Mutations in a nanobody modelled against a hemagglutinin-domain protein from Campylobacter jejuni

The target was the filamentous hemagglutinin N-terminal domain-containing protein from Campylobacter jejuni, of which the sequence shown may be one domain.

Target sequence: MLYQVGGGKFTHGTSGTIHTSGNTVTITGKGQNHVIQWGGGFNIAQGESVNFTTSGKNYLNIAYQKDASKINGALNGGNNNIFLVNPMGVLIGKTGTITAGKFVASTTPLNDENVKTFFKARS

Starting nanobody, numbered sequentially along the chain: QVQLVETGGGLVQAGGSLRLSCAASGRSISNYYMAWFRQAPGTEREFVALIFTGGGKIYADSVKGRFVISRDNDKNMAYLQMNSLKSEDTAIYYCGAIPAGSDYYSVGAEAVDYWGQGTQVTVSS

The structures and outcomes described here were all computed, not measured, and experiments might show different effects on binding.

The first mutant, S102R+Y105P, changed two residues of the binder's CDR3, and its modelled interaction was weaker than that of the starting design. Before the change, S102 had no steady partner, while Y105 lightly touched target residues F103, V104 and A105. Afterwards R102 only brushed target T107, and P105 kept just a slight contact with V104. Proline's small ring probably offered less surface than tyrosine's side chain, although the two mutations were not separated. The starting design remained the current lead.

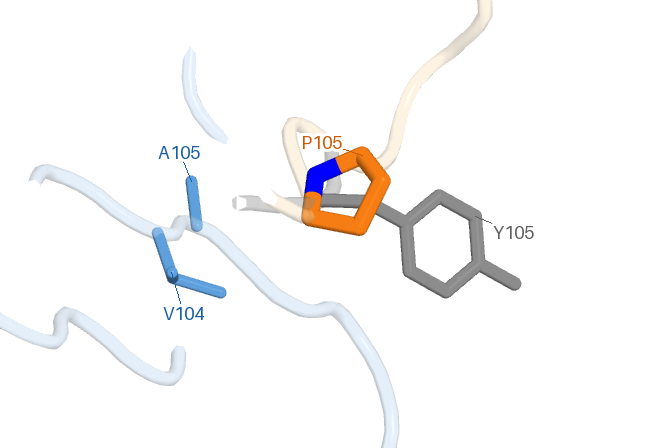
Close-up of Y105P in the binder, with target residues V104 and A105; the old side chain is gray, the new one orange and the target blue. Dashes in these pictures mark polar contacts in a single prediction; the text goes by what most predictions agree on, which may be fewer bonds.

The next mutant carried Y105F alone, again in CDR3. The modelled interaction got stronger, and Y105F became part of the current lead. Where Y105 had made only light contacts, F105 packed against target F103 and its backbone hydrogen-bonded with the backbone of A105. Nearby, binder D103 exchanged a side-chain hydrogen bond to target T107 for one between backbones. Phenylalanine lacks tyrosine's hydroxyl, and its wholly nonpolar ring may have suited the aromatic F103 better.

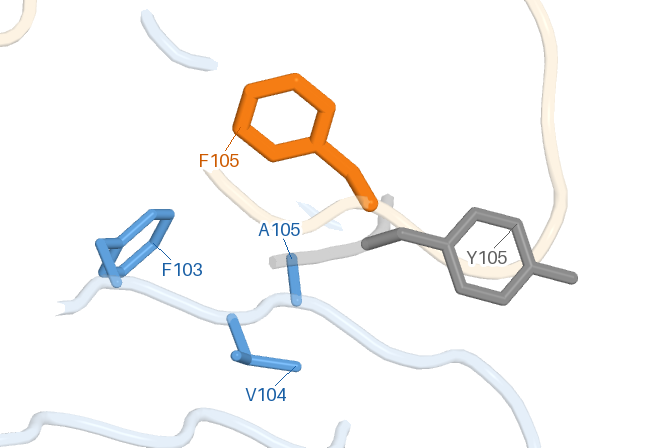
Close-up of Y105F in the binder, with target residues F103, V104 and A105.

F52S+I58N+D103E altered two CDR2 positions and one in CDR3, and the predicted interaction became much weaker. In the current lead, F52 packed on target I92, I58 packed on I98 and F103, and the backbone of D103 hydrogen-bonded with that of T107. For the mutant, the model gave no reliable placement of the new residues. A likely reason is that polar serine and asparagine replaced nonpolar side chains facing nonpolar target residues, but the share of each mutation is unknown. The lead did not change.

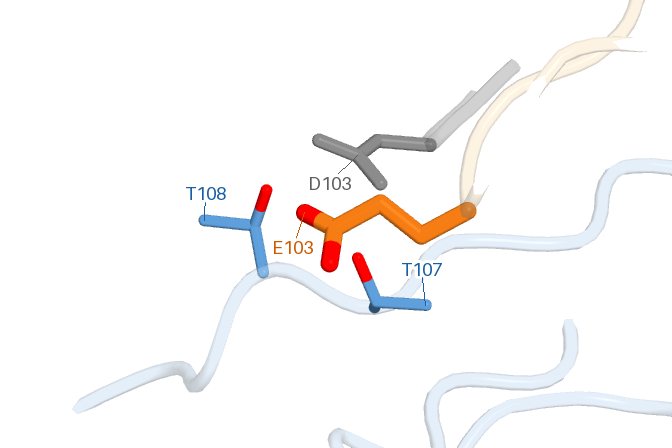
Close-up of D103E in the binder, with the mutant laid onto the earlier design's pose, and target residues T107 and T108.

Y104S was then tried by itself in CDR3. It gave a weaker modelled interaction and was not kept. Y104 had packed on target V104; S104 instead packed on target S106 and its side chain hydrogen-bonded to the backbone of T107. Binder residues D61, D103 and F105 also gained packing, on target N79, T107 and I92 respectively. These contacts do not explain the loss, though serine's much smaller side chain did give up the tyrosine's contact with V104.

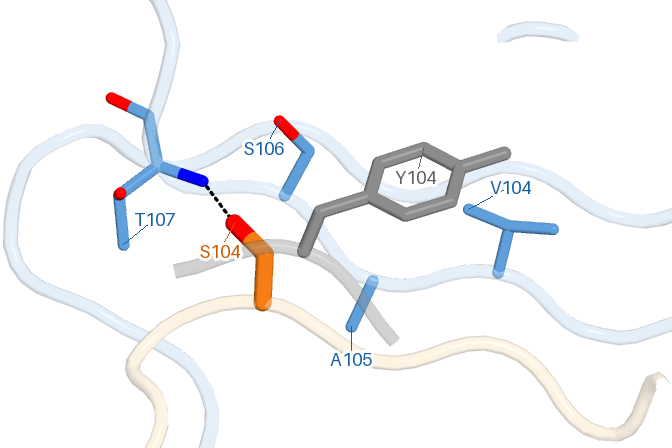
Close-up of Y104S in the binder, with target residues V104, A105, S106 and T107.

Three neighbouring CDR3 residues changed in D103T+Y104I+F105Y, and the modelled interaction weakened greatly. The backbone hydrogen bond from D103 to target T107 disappeared, as did the packing of Y104 on V104. At position 105, tyrosine lost both the packing on target F103 and the backbone pairing with A105 that phenylalanine had made. Binder V107 also lost its packing on target K102 and its backbone hydrogen bond with F103. Restoring a polar hydroxyl at 105 may have contributed, but the mutations came together. The current lead stood.

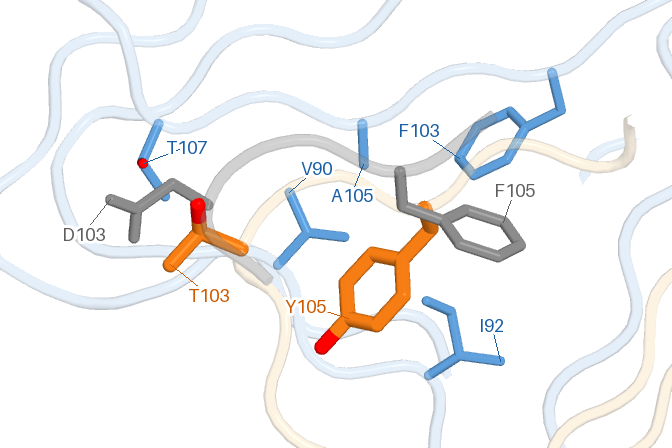
Close-up of D103T and F105Y in the binder, with target residues V90, I92, F103, A105 and T107.

For K57T+D103L+Y104I, which combined a CDR2 mutation with two in CDR3, the predicted interaction was again much weaker than the lead's. K57 had used its backbone to hydrogen-bond with the backbones of target G96 and I98, D103 had paired similarly with T107, and Y104 had packed on V104. None of the replacements was placed with confidence. The contacts therefore cannot show which mutation did the harm, and all three were dropped.

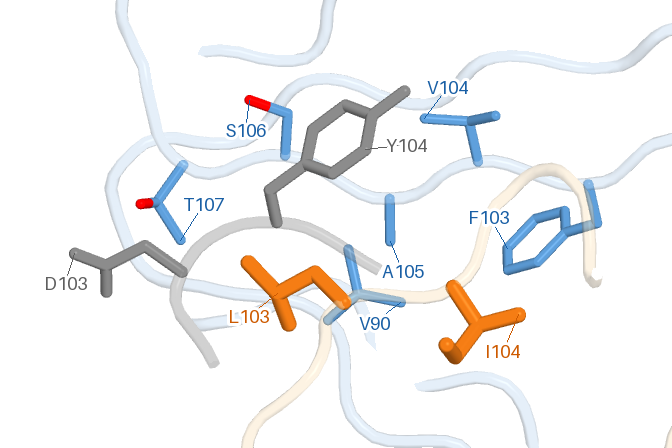
Close-up of D103L and Y104I in the binder, with the mutant laid onto the earlier design's pose, and target residues V90, F103, V104, A105, S106 and T107.

G54M placed a side chain on one of the CDR2 glycines. The modelled interaction got weaker, so glycine stayed. G54 had lain lightly against target G93 and K94; M54 touched I92 and K94 no more firmly. The longer methionine thus appeared to add bulk without gaining a solid partner.

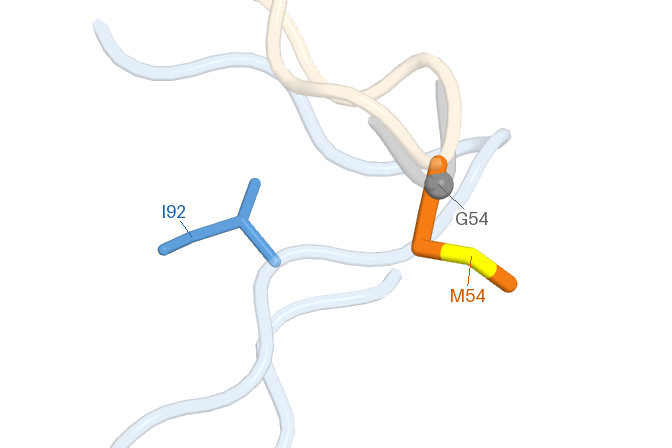
Close-up of G54M in the binder, with target residue I92.

F52Y+S106M joined a CDR2 mutation to one in CDR3 and left the predicted interaction much weaker. F52 had packed on target I92, and S106 had made light contacts with K102, F103 and V104. Neither new residue received a dependable position. Methionine is far larger than serine and may have been hard to fit at 106, but F52Y could equally have been responsible. The lead was unchanged.

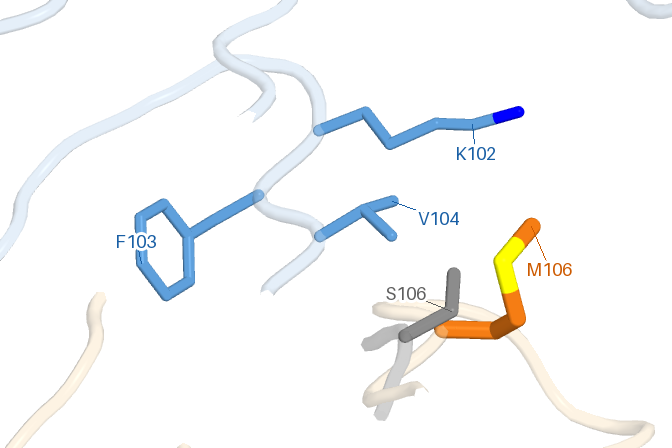
Close-up of S106M in the binder, with target residues K102, F103 and V104.

With D103T+F105N, both in CDR3, the modelled interaction was weaker, and the current lead was retained. T103 shifted the backbone hydrogen bond from target T107 to S106. N105 kept only light contacts with F103, V104 and A105, losing the packing and backbone pairing of F105. Y104 gained packing on target S106, while binder V107 lost its backbone bond with F103. Polar asparagine was probably a poor substitute for an aromatic ring beside F103, though D103T was present too.

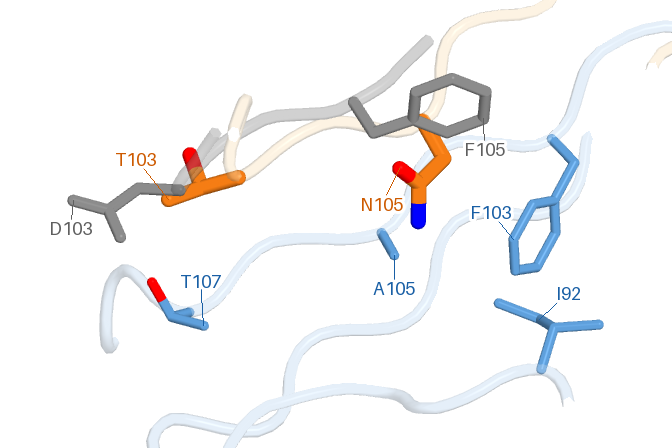
Close-up of D103T and F105N in the binder, with target residues I92, F103, A105 and T107.

Both mutations of F52Y+G56Y fell in CDR2, and the predicted interaction became much weaker. The lead's F52 packed on target I92, and the backbone of G56 hydrogen-bonded with that of G93. The model could not place either tyrosine reliably. A large side chain at 56, where glycine had none, may have crowded the target, but the pair was not tested apart. Neither mutation was carried forward.

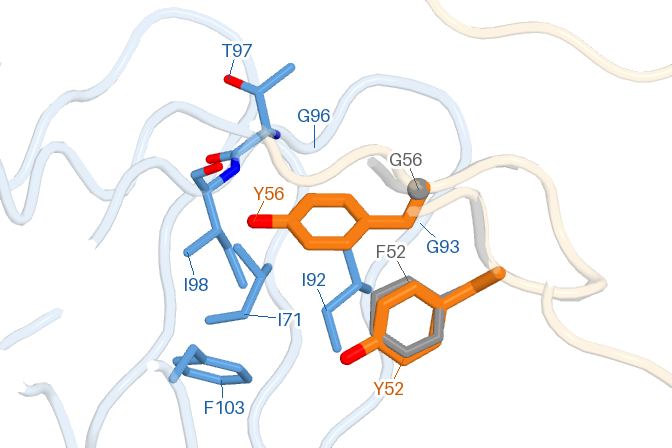
Close-up of F52Y and G56Y in the binder, with the mutant laid onto the earlier design's pose, and target residues I71, I92, G93, G96, T97, I98 and F103.

G55F changed the middle glycine of the CDR2 run and weakened the modelled interaction. G55 had made light contacts with target G93 and K94, whereas F55 packed on K94. This added contact does not account for the result; the cost of fitting a bulky ring into the loop is one possibility. The lead kept its glycine.

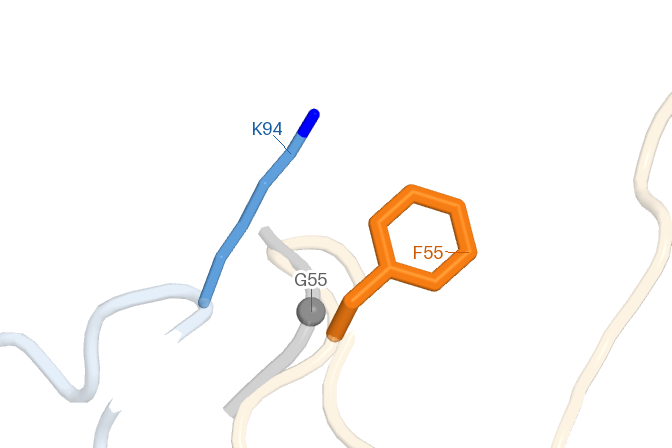
Close-up of G55F in the binder, with target residue K94.

D103N+Y104S+V107T, all in CDR3, made the modelled interaction much stronger and became the current lead. N103 packed on target T107 in place of the aspartate's backbone pairing. The side chain of S104 hydrogen-bonded to T107, including its backbone. T107 of the binder kept the backbone bond that V107 had made with target F103 and added a side-chain bond to the same residue's backbone, though V107's packing on K102 was lost. Framework residue D61 also gained a backbone bond with A100. Threonine's hydroxyl, absent from valine, plausibly helped. Y104S alone had weakened the earlier lead, so its value may depend on its partners, or they may have outweighed it.

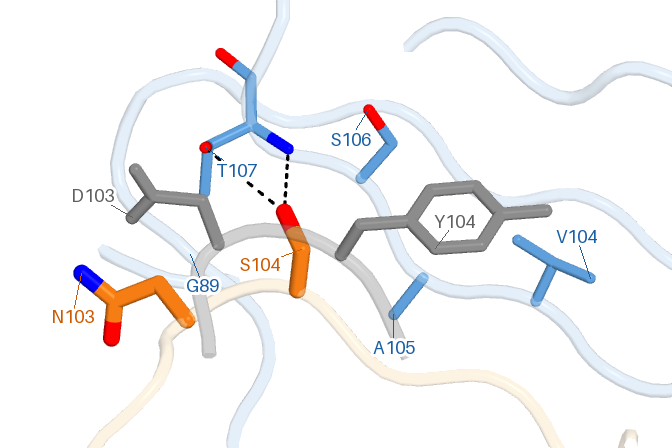
Close-up of D103N and Y104S in the binder, with target residues G89, V104, A105, S106 and T107.

Position 55 was revisited with G55T, and the predicted interaction became much weaker. T55 touched target G93 and K94 as lightly as glycine had. Elsewhere, binder K57 lost its backbone bonds with G96 and I98, and Y59 lost its packing on T97. A backbone bond from N103 to target T107 and a salt bridge between binder E110 and target K102 appeared but evidently did not compensate. Threonine's added bulk may have disturbed this part of CDR2. The lead remained as it was.

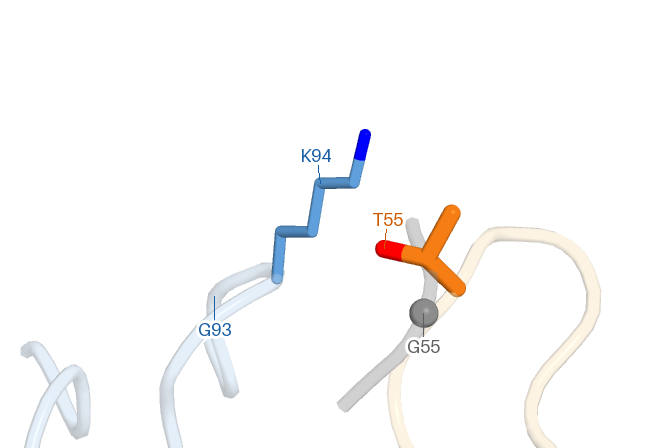
Close-up of G55T in the binder, with target residues G93 and K94.

F52L+N103L put leucine into both CDR2 and CDR3. The modelled interaction got stronger, and this mutant replaced the current lead. L52 still packed on target I92, as F52 had, and L103 packed on T107, as N103 had. Binder I58 additionally packed on I92. The nonpolar character of leucine probably suited the I92 side of the interface, but the gain cannot be divided between the mutations.

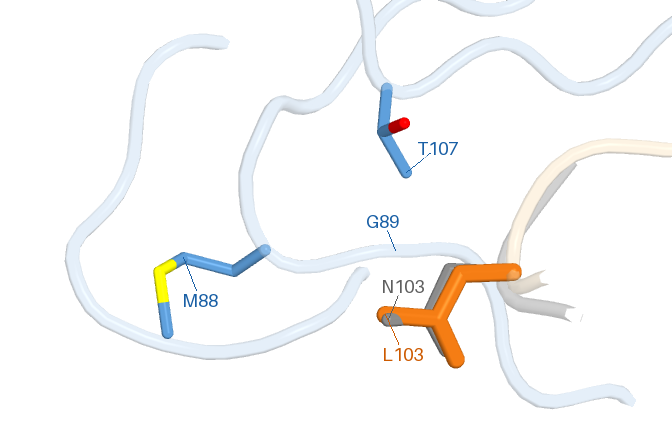
Close-up of N103L in the binder, with target residues M88, G89 and T107.

G56R+Y59D+S104A spanned CDR2 and CDR3, and its predicted interaction was much weaker. G56 had touched I92, G93, K94 and G96 of the target lightly. Y59 had packed on T97 and paired through its backbone with I98 and A100, while the S104 side chain had hydrogen-bonded to T107. No replacement was confidently placed. Alanine has no hydroxyl with which to replace serine's hydrogen bonds, a probable part of the loss, though not one that was isolated. The lead was kept.

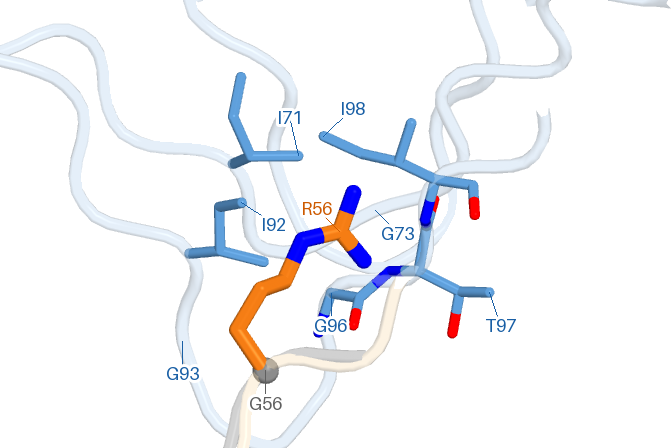
Close-up of G56R in the binder, with the mutant laid onto the earlier design's pose, and target residues I71, G73, I92, G93, G96, T97 and I98.

T107N, a single CDR3 mutation in the binder, weakened the modelled interaction. N107 kept the backbone pairing with target F103 and its side chain bonded to the backbones of G101 and F103. It packed on K102, however, instead of F103. D61 exchanged its backbone bond with A100 for packing on T99. Asparagine lacks threonine's methyl group, which may have made it a poorer neighbour for F103. Threonine stayed in the lead.

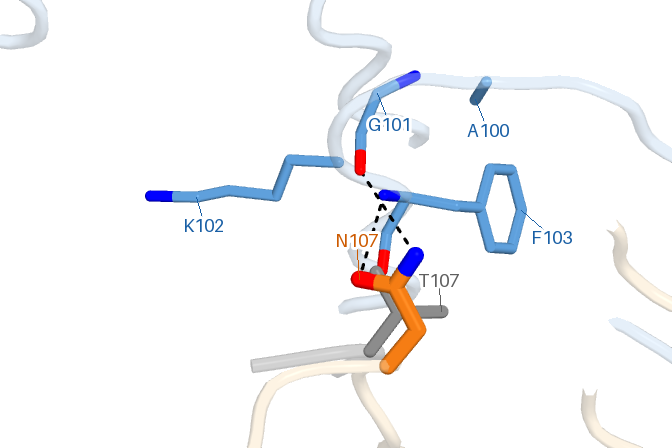
Close-up of T107N in the binder, with target residues A100, G101, K102 and F103.

Y59W+S106N+T107V changed one CDR2 and two CDR3 residues, giving a much weaker predicted interaction. W59 preserved the backbone bonds with target I98 and A100 but lost the packing on T97. N106 gained packing on V104. V107 packed on K102 and F103 and kept its backbone pairing, but valine has no hydroxyl to replace threonine's side-chain hydrogen bond. That loss may have mattered, as may D61's lost backbone bond with A100. The combination was set aside.

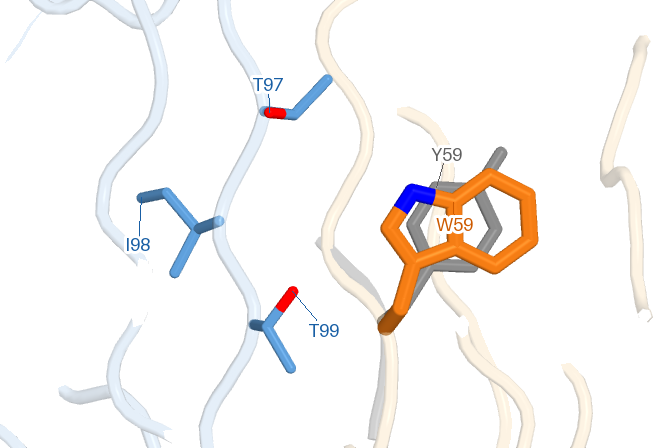
Close-up of Y59W in the binder, with target residues T97, I98 and T99.

S104I+F105Y+T107I, all in CDR3, also made the modelled interaction much weaker. I104 packed on target S106 but lost the hydrogen bonds to T107. Y105 kept the backbone bond with A105 without the packing on I92, F103 and A105. I107 packed on K102 and lost every contact with F103. Isoleucine cannot form side-chain hydrogen bonds, which probably explains part of the decline. The current lead was again unchanged.

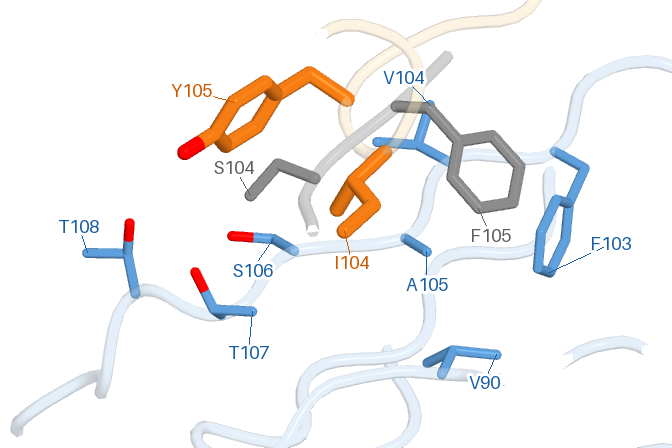
Close-up of S104I and F105Y in the binder, with target residues V90, F103, V104, A105, S106, T107 and T108.

The best design overall was therefore the F52L+N103L mutant. Relative to the starting nanobody it carried F52L+D103L+Y104S+Y105F+V107T, and its modelled interaction was much stronger.

Best design: QVQLVETGGGLVQAGGSLRLSCAASGRSISNYYMAWFRQAPGTEREFVALILTGGGKIYADSVKGRFVISRDNDKNMAYLQMNSLKSEDTAIYYCGAIPAGSLSFSTGAEAVDYWGQGTQVTVSS

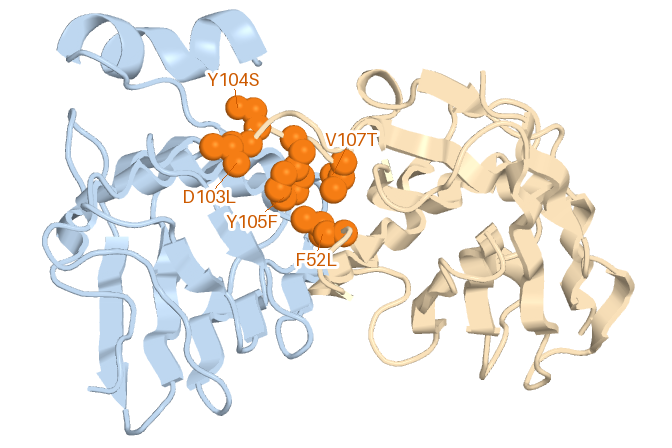
The whole final complex, with the target in pale blue, the binder in pale orange and the side chains that differ from the start as orange spheres.

The predictions favored a binder that lines the target's strands with CDR2 and CDR3. In CDR2, position 52 called for a nonpolar side chain against target I92: phenylalanine and leucine both served, while serine and tyrosine appeared only in weaker combinations. I58 supplied further nonpolar contact with I92, I98 and F103. K57 and Y59 paired through their backbones, and Y59 also packed on T97. Glycines 54 and 55 were best left alone, since every single substitution there weakened the modelled interaction; larger residues at 56 failed only in company. Framework residues D61 and K64 made supporting contacts but were never mutated.

In CDR3, position 105 gave the clearest lesson: phenylalanine was predicted to be better than tyrosine beside F103. Position 107 favored threonine, which combined backbone pairing with a side-chain hydrogen bond; asparagine alone was worse, and valine and isoleucine accompanied losses. Serine at 104 worked alongside its later partners but not alone in the earlier lead, and isoleucine there occurred only in weaker mutants. Leucine at 103 suited the final design, yet it had also been part of a much weaker combination, so its benefit remains dependent on context. The main things to avoid were bulk on the CDR2 glycines, polar replacements for the nonpolar contacts, and the loss of hydrogen bonds along F103 to T107 of the target.